A site built mostly from β-strands poses a mixed chemical problem: its polar and nonpolar groups lie side by side, and a binder must fit both while making up for the water it displaces. The target here was Veg protein from Bacillota, possibly a single domain of it, and the binder was a 118-residue nanobody. All structures and binding changes were computed rather than measured.

Target sequence: MEKLKTIATIKRDIEDHVGQKVTLKANGGRKKILVNNGVIESTYPSIFVVRLETDTQRTVTYSYSDVLTKTVQLYFAV

Starting nanobody sequence: EVQLVESGGGLVQPGGSLTLSCAASGSISSFYIIAWYRQAPGKKRELVAGIHSNGELFYMDSVKGRFTISRDNAKNSVYLQMNSLRAEDTAVYYCAAQPLNNYREDYWGQGTLVTVSS

Backbone model:
Amino acid sequence: MEKLKTIATIKRDIEDHVGQKVTLKANGGRKKILVNNGVIESTYPSIFVVRLETDTQRTVTYSYSDVLTKTVQLYFAV
Amino acid sequence: EVQLVESGGGLVQPGGSLTLSCAASGSISSFYIIAWYRQAPGKKRELVAGIHSNGELFYMDSVKGRFTISRDNAKNSVYLQMNSLRAEDTAVYYCAAQPLNNYREDYWGQGTLVTVSS
Repeated sequence: MEKLKTIATIKRDIEDHVGQKVTLKANGGRKKILVNNGVIESTYPSIFVVRLETDTQRTVTYSYSDVLTKTVQLYFAV
Repeated sequence: EVQLVESGGGLVQPGGSLTLSCAASGSISSFYIIAWYRQAPGKKRELVAGIHSNGELFYMDSVKGRFTISRDNAKNSVYLQMNSLRAEDTAVYYCAAQPLNNYREDYWGQGTLVTVSS
């Protein structure tokens, strides 16, 4: 196995993308998987904040553990 | 449907303490994140402290060691204990609840004003 995903590596990766566009895929409750585009706005020790493109007054917040468990999946532009 | 009502804001001197309360009309244990945000005039709204549904507590760096978030599920309430207040903590503080569906509307309170001034 090459590299293990850890909270530390996920946090570092997200911190490196502050200010950059991201696509979020998350389960929307009773609805299908929802896809959102936004910008990584800020990071904190346990969570990060994404400001949505479709409504710049709104942010969404996830923990790094939510990325580790794939509760939310992040896709950065190449 | 959930409604959130903040209280406990007011005028306090630098170095003082204040406790904010957020009362919910529905169960707060069913949300992904419950958090306090603040917005000062001319600035963007920023996350202050929060509680993840897994029990993790998180704080912005500038308030660590001074602010403590807690909740009481029996009272459907979330609290923000603010100690060692500084002028830069002056803002309208909002309680917000983020549902699991992150594209659905968050629930927000109307805000409570905290002014730190001598």

Residues were numbered sequentially along each chain, not by an antibody scheme. Each mutant was compared with the parent sequence, meaning the best design up to that point.

The first mutant, Y103S/E105V, removed an aromatic ring and a negative charge from the binder's CDR3 loop. The starting design had no reliable placement on the target, so neither Tyr103 nor Glu105 had assignable contacts. With both swaps, the predicted affinity stayed about where it was. The placement remained uncertain, and the parent was kept.

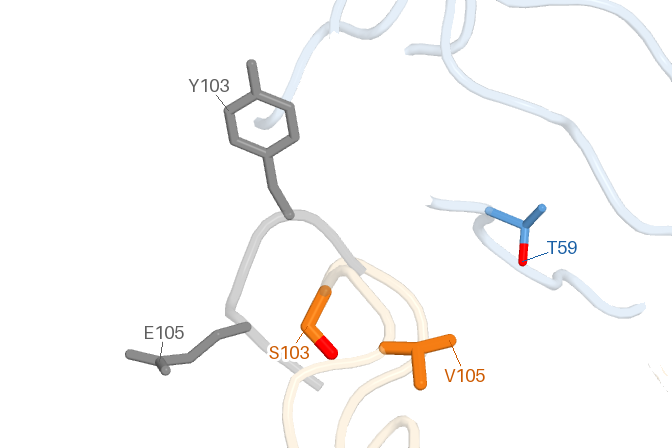
Y103S/E105V near target Thr59, with the old binder laid onto the new pose; old side chains are gray, new ones orange and target residues blue. Only one of the repeated predictions is pictured each time, with dashes for its possible hydrogen bonds; a bond that most other predictions lack is treated as absent in the text.

H52N/Y59F replaced an imidazole with an amide and removed a hydroxyl, at two CDR2 positions with no established partners. The paired substitution reduced predicted affinity for the target. No dependable complex emerged, and the two effects could not be separated.

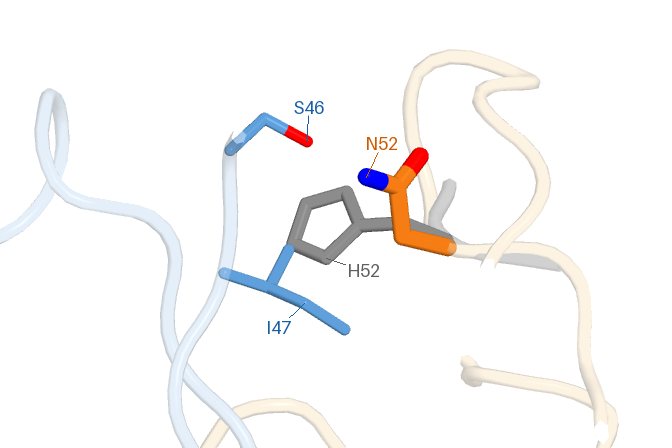
H52N near target Ser46 and Ile47, with the old binder laid onto the new pose.

Y32P/N101I changed Tyr32 in CDR1 and Asn101 in CDR3, whose contacts were likewise unknown. The modelled binding outcome, relative to the parent sequence, was a loss. Proline restricts the backbone and isoleucine adds nonpolar bulk, but either swap could have been responsible.

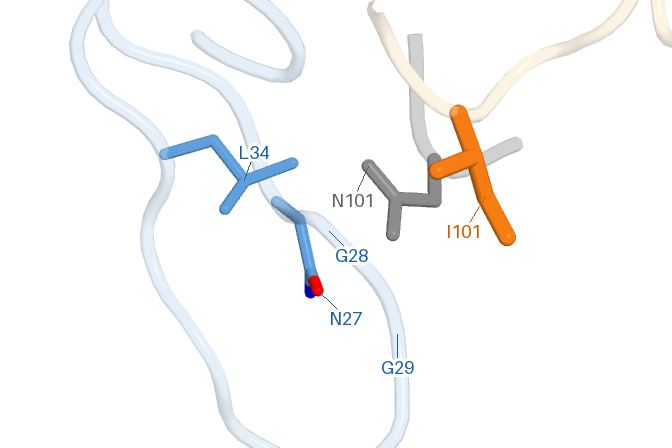
N101I beside target Asn27, Gly28, Gly29 and Leu34.

Q98P put proline in place of CDR3 Gln98, which had no defined contacts. With this swap, the computed association with the target seemed to deteriorate. The pose stayed unresolved, although losing both a polar side chain and a backbone NH could plausibly have cost hydrogen bonds.

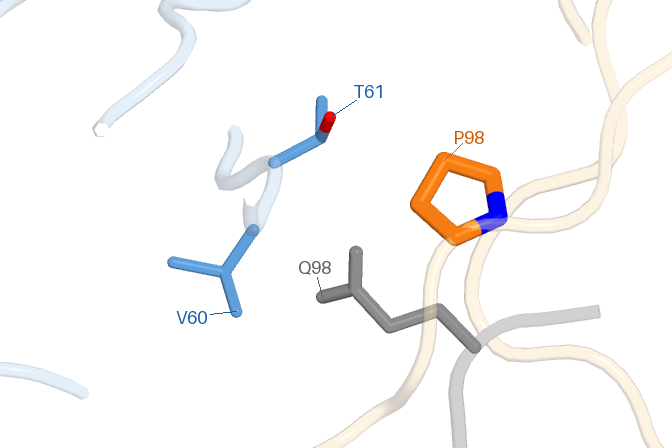
Q98P beside target Val60 and Thr61.

Y103L exchanged the ring of binder Tyr103, still without known partners, for a branched aliphatic side chain. The mutant was expected to roughly equal the parent in binding. It could not be placed reliably either, and was set aside.

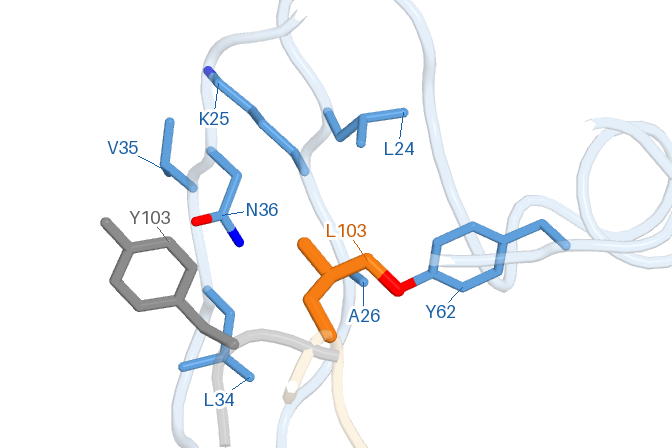
Y103L among target Leu24, Ala26, Leu34, Asn36 and Tyr62.

H52L made binder position 52 nonpolar, again with no contacts established for the histidine. The model indicated that the swap weakened the interface, and it offered no trustworthy pose. Both mutants lacking His52 had fared worse, suggesting that its shape or hydrogen bonding mattered.

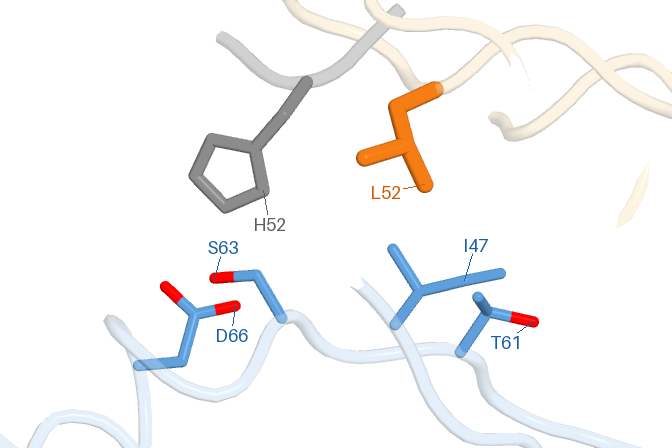
H52L near target Ile47, Thr61, Ser63 and Asp66.

Y32V shortened binder Tyr32, whose partners were undetermined, to valine. The predicted affinity remained essentially unchanged. The binding mode was still unclear, so this said little about the ring's role in a settled complex.

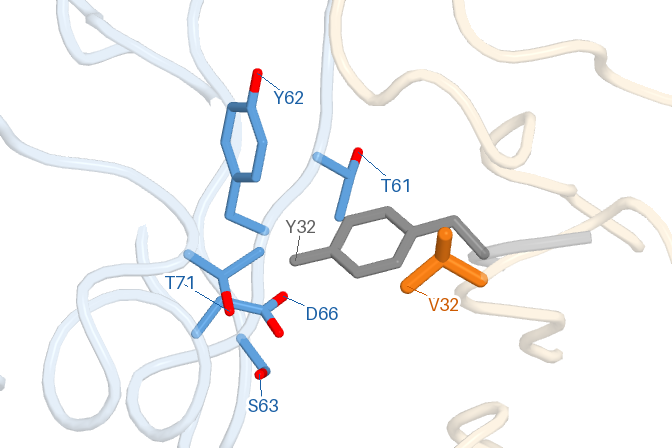
Y32V near target Thr61, Tyr62, Ser63, Asp66 and Thr71.

N101S replaced binder Asn101, also without assigned contacts, with a smaller polar residue. The substitution enhanced predicted affinity, and this mutant became the parent sequence. The nanobody now adopted a credible pose, yet Ser101 made no consistent contact with the target. Contacts therefore did not explain the gain, which may have come from the conformation of CDR3.

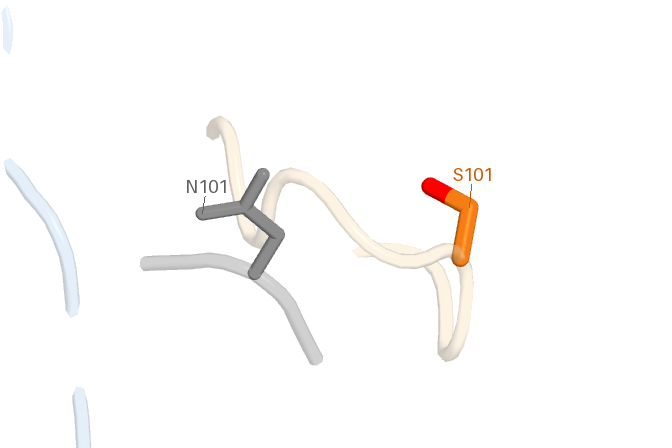
N101S, with the old binder laid onto the new pose and no target residue close enough to draw.

I33Y enlarged CDR1 Ile33, which rested against target Thr61. Compared with the new parent, the predicted binding outcome was a loss. The mutant no longer had a well-defined pose, possibly because the ring did not fit the space that isoleucine had occupied.

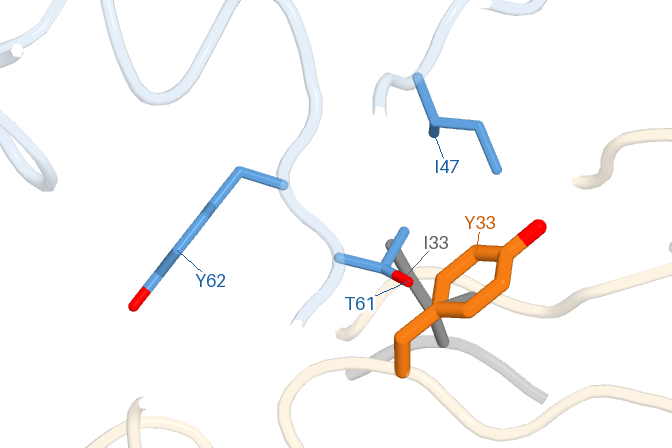
I33Y beside target Ile47, Thr61 and Tyr62.

Y103L/D106Q altered two CDR3 residues: Tyr103 only grazed target Leu34, and Asp106 only grazed target Thr59. With the pair, the modelled association seemed to improve, and both swaps were carried forward. The pose shifted, and Leu103 lay against target Asn27, formed a main-chain-to-main-chain hydrogen bond with it, and made a backbone hydrogen bond to target Tyr62. Gln106 lightly brushed target Thr59, Val60 and Thr61. The backbone pairing may have anchored the loop, but Y103L alone had been neutral in an earlier parent, so neither swap could take sole credit.

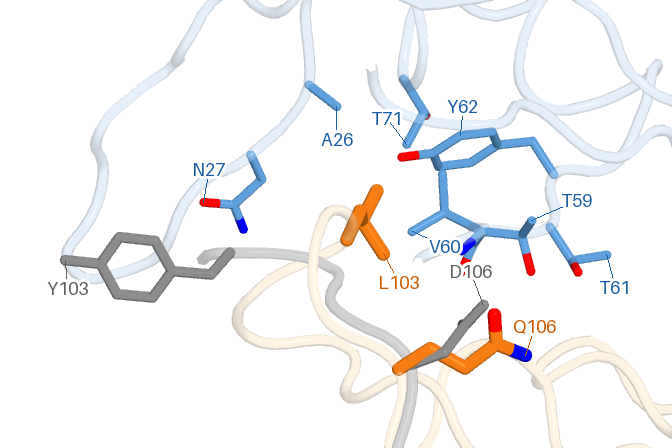
Y103L/D106Q near target Ala26, Asn27 and Thr59 to Tyr62, with the old binder laid onto the new pose.

L103I moved the side-chain branch of binder Leu103, which engaged target Asn27 and Tyr62. This mutant was expected to bind about as well as the parent, which was retained. Ile103 kept both backbone hydrogen bonds and nestled against target Ala26 and Tyr62, while binder Arg104 also reached Ala26. Reliance on main-chain bonds probably explained the tolerance for either isomer.

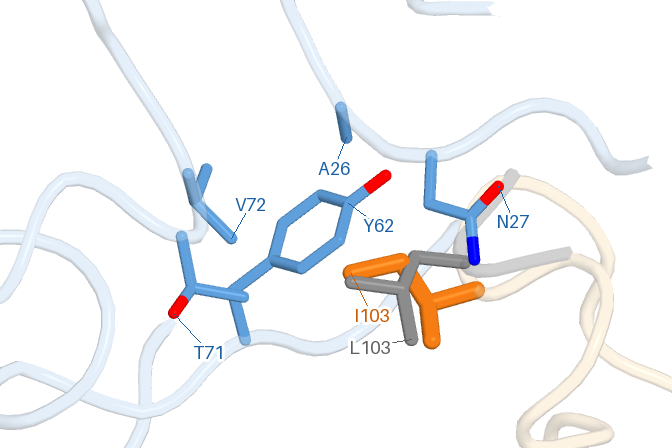
L103I among target Ala26, Asn27, Tyr62, Thr71 and Val72.

F58W enlarged CDR2 Phe58, which lay on target Ile47. According to the model, the swap left the interface about as strong as before, and it was not kept. Trp58 covered target Ser46 as well as Ile47. Elsewhere, binder Tyr37 met target Tyr44, binder Arg45 formed a salt bridge with target Glu41, and binder Gln106 hydrogen-bonded to target Thr61. Why these additions brought no net benefit was unclear.

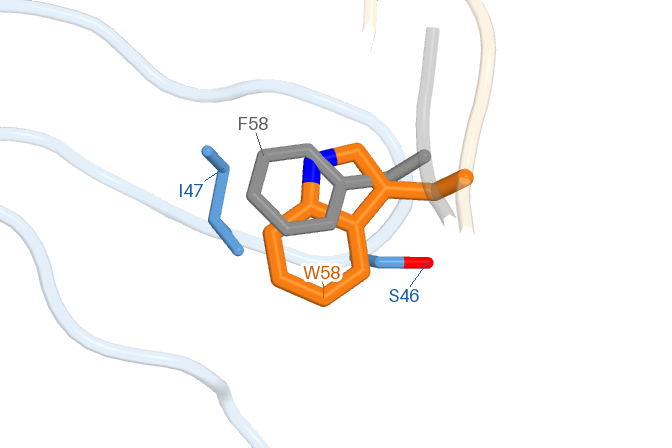
F58W beside target Ser46 and Ile47.

I33T introduced a hydroxyl at binder Ile33, which now packed against target Thr61 and Tyr62. With this swap, the predicted affinity fell. Binder Thr33 and Gln98 gained hydrogen bonds to target Thr61, and binder His52 met target Ser63. However, framework Tyr37 lost its hydrogen bond to Thr61, and framework Leu47 lost a backbone hydrogen bond to target Tyr44 and its packing with target Ile47. Together with I33Y, this suggested a need for a medium-sized nonpolar side chain.

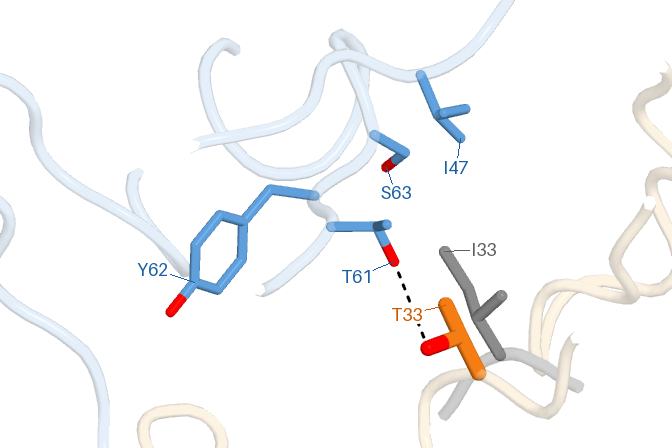
I33T near target Ile47, Thr61, Tyr62 and Ser63.

R104F replaced CDR3 Arg104, which leaned on target Leu34 and Asn36 and hydrogen-bonded to the latter. The substitution greatly enhanced predicted affinity and entered the parent sequence. Phe104 contacted target Leu24, Ala26, Asn27, Gly28, Leu34, Asn36 and Leu52. Binder Ser101 also gained a backbone hydrogen bond to target Asn27, and binder Asn102 settled against target Gly29. The leucine-rich patch probably suited an uncharged ring much better than a guanidinium group, which is costly to strip of water.

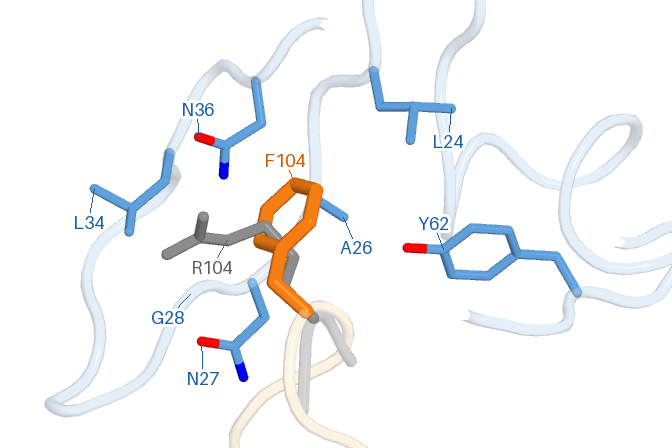
R104F among target Leu24, Ala26, Asn27, Gly28, Leu34, Asn36 and Tyr62.

F104H put a smaller, polar ring where binder Phe104 covered that patch. The computed binding outcome was a loss. His104 hydrogen-bonded to target Asn36 and the backbones of target Ala26 and Leu34, and made a backbone hydrogen bond to target Arg58. It no longer packed against target Asn27, Gly28 or Leu52, and binder Asn102 lost its contact with Gly29. As with arginine, hydrogen bonds apparently could not make up for nonpolar burial.

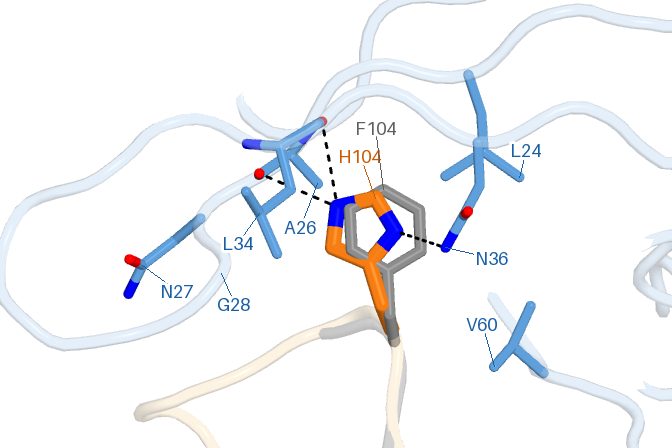
F104H among target Leu24, Ala26, Asn27, Gly28, Leu34, Asn36 and Val60.

Y59W enlarged CDR2 Tyr59, which only skimmed target Pro45. The modelled association seemed to hold, and the parent was kept. Trp59 made the same glancing contact, consistent with a position at the rim of the interface.

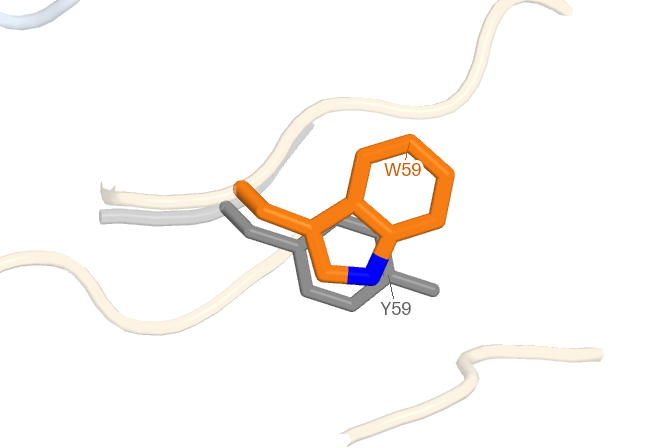
Y59W, with no target residue close enough to draw.

The best design overall was N101S/Y103L/R104F/D106Q, which ranked far above the start in predicted binding and had a confidently modelled interface.

Final sequence: EVQLVESGGGLVQPGGSLTLSCAASGSISSFYIIAWYRQAPGKKRELVAGIHSNGELFYMDSVKGRFTISRDNAKNSVYLQMNSLRAEDTAVYYCAAQPLSNLFEQYWGQGTLVTVSS

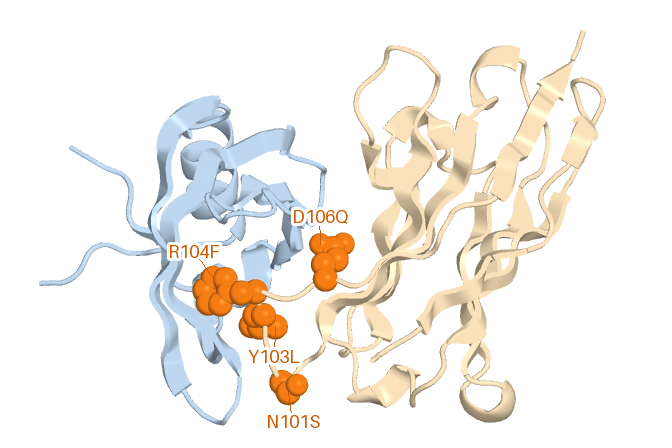
The whole final complex, with the target pale blue, the binder pale orange and side chains that differ from the start as orange spheres.

Overall, the predictions favored a CDR3 that combined nonpolar packing with backbone hydrogen bonds. The clearest preference was for phenylalanine at binder position 104, against target Leu24, Ala26, Leu34 and Leu52. Leucine or isoleucine served at 103, where the main chain paired with target Asn27, and serine was preferred to asparagine at 101. In the final complex, binder Asn102 engaged target Gly28 and Gly29, binder Glu105 formed a salt bridge with target Arg58, and binder Gln98 hydrogen-bonded to the backbone of target Thr61.

Outside CDR3, the favored design kept Ile33 against target Thr61 and Tyr62, with binder Tyr32 and His52 hydrogen-bonded to target Asp66 and binder Tyr37 to Thr61. Binder Leu47, Met60 and an aromatic residue at 58 covered the surface around target Tyr44 and Ile47, although the framework positions were never varied. The predictions disfavored arginine or histidine at binder position 104, tyrosine or threonine at 33, leucine at 52 and proline at 98, and gave no reward for larger rings at 58 or 59.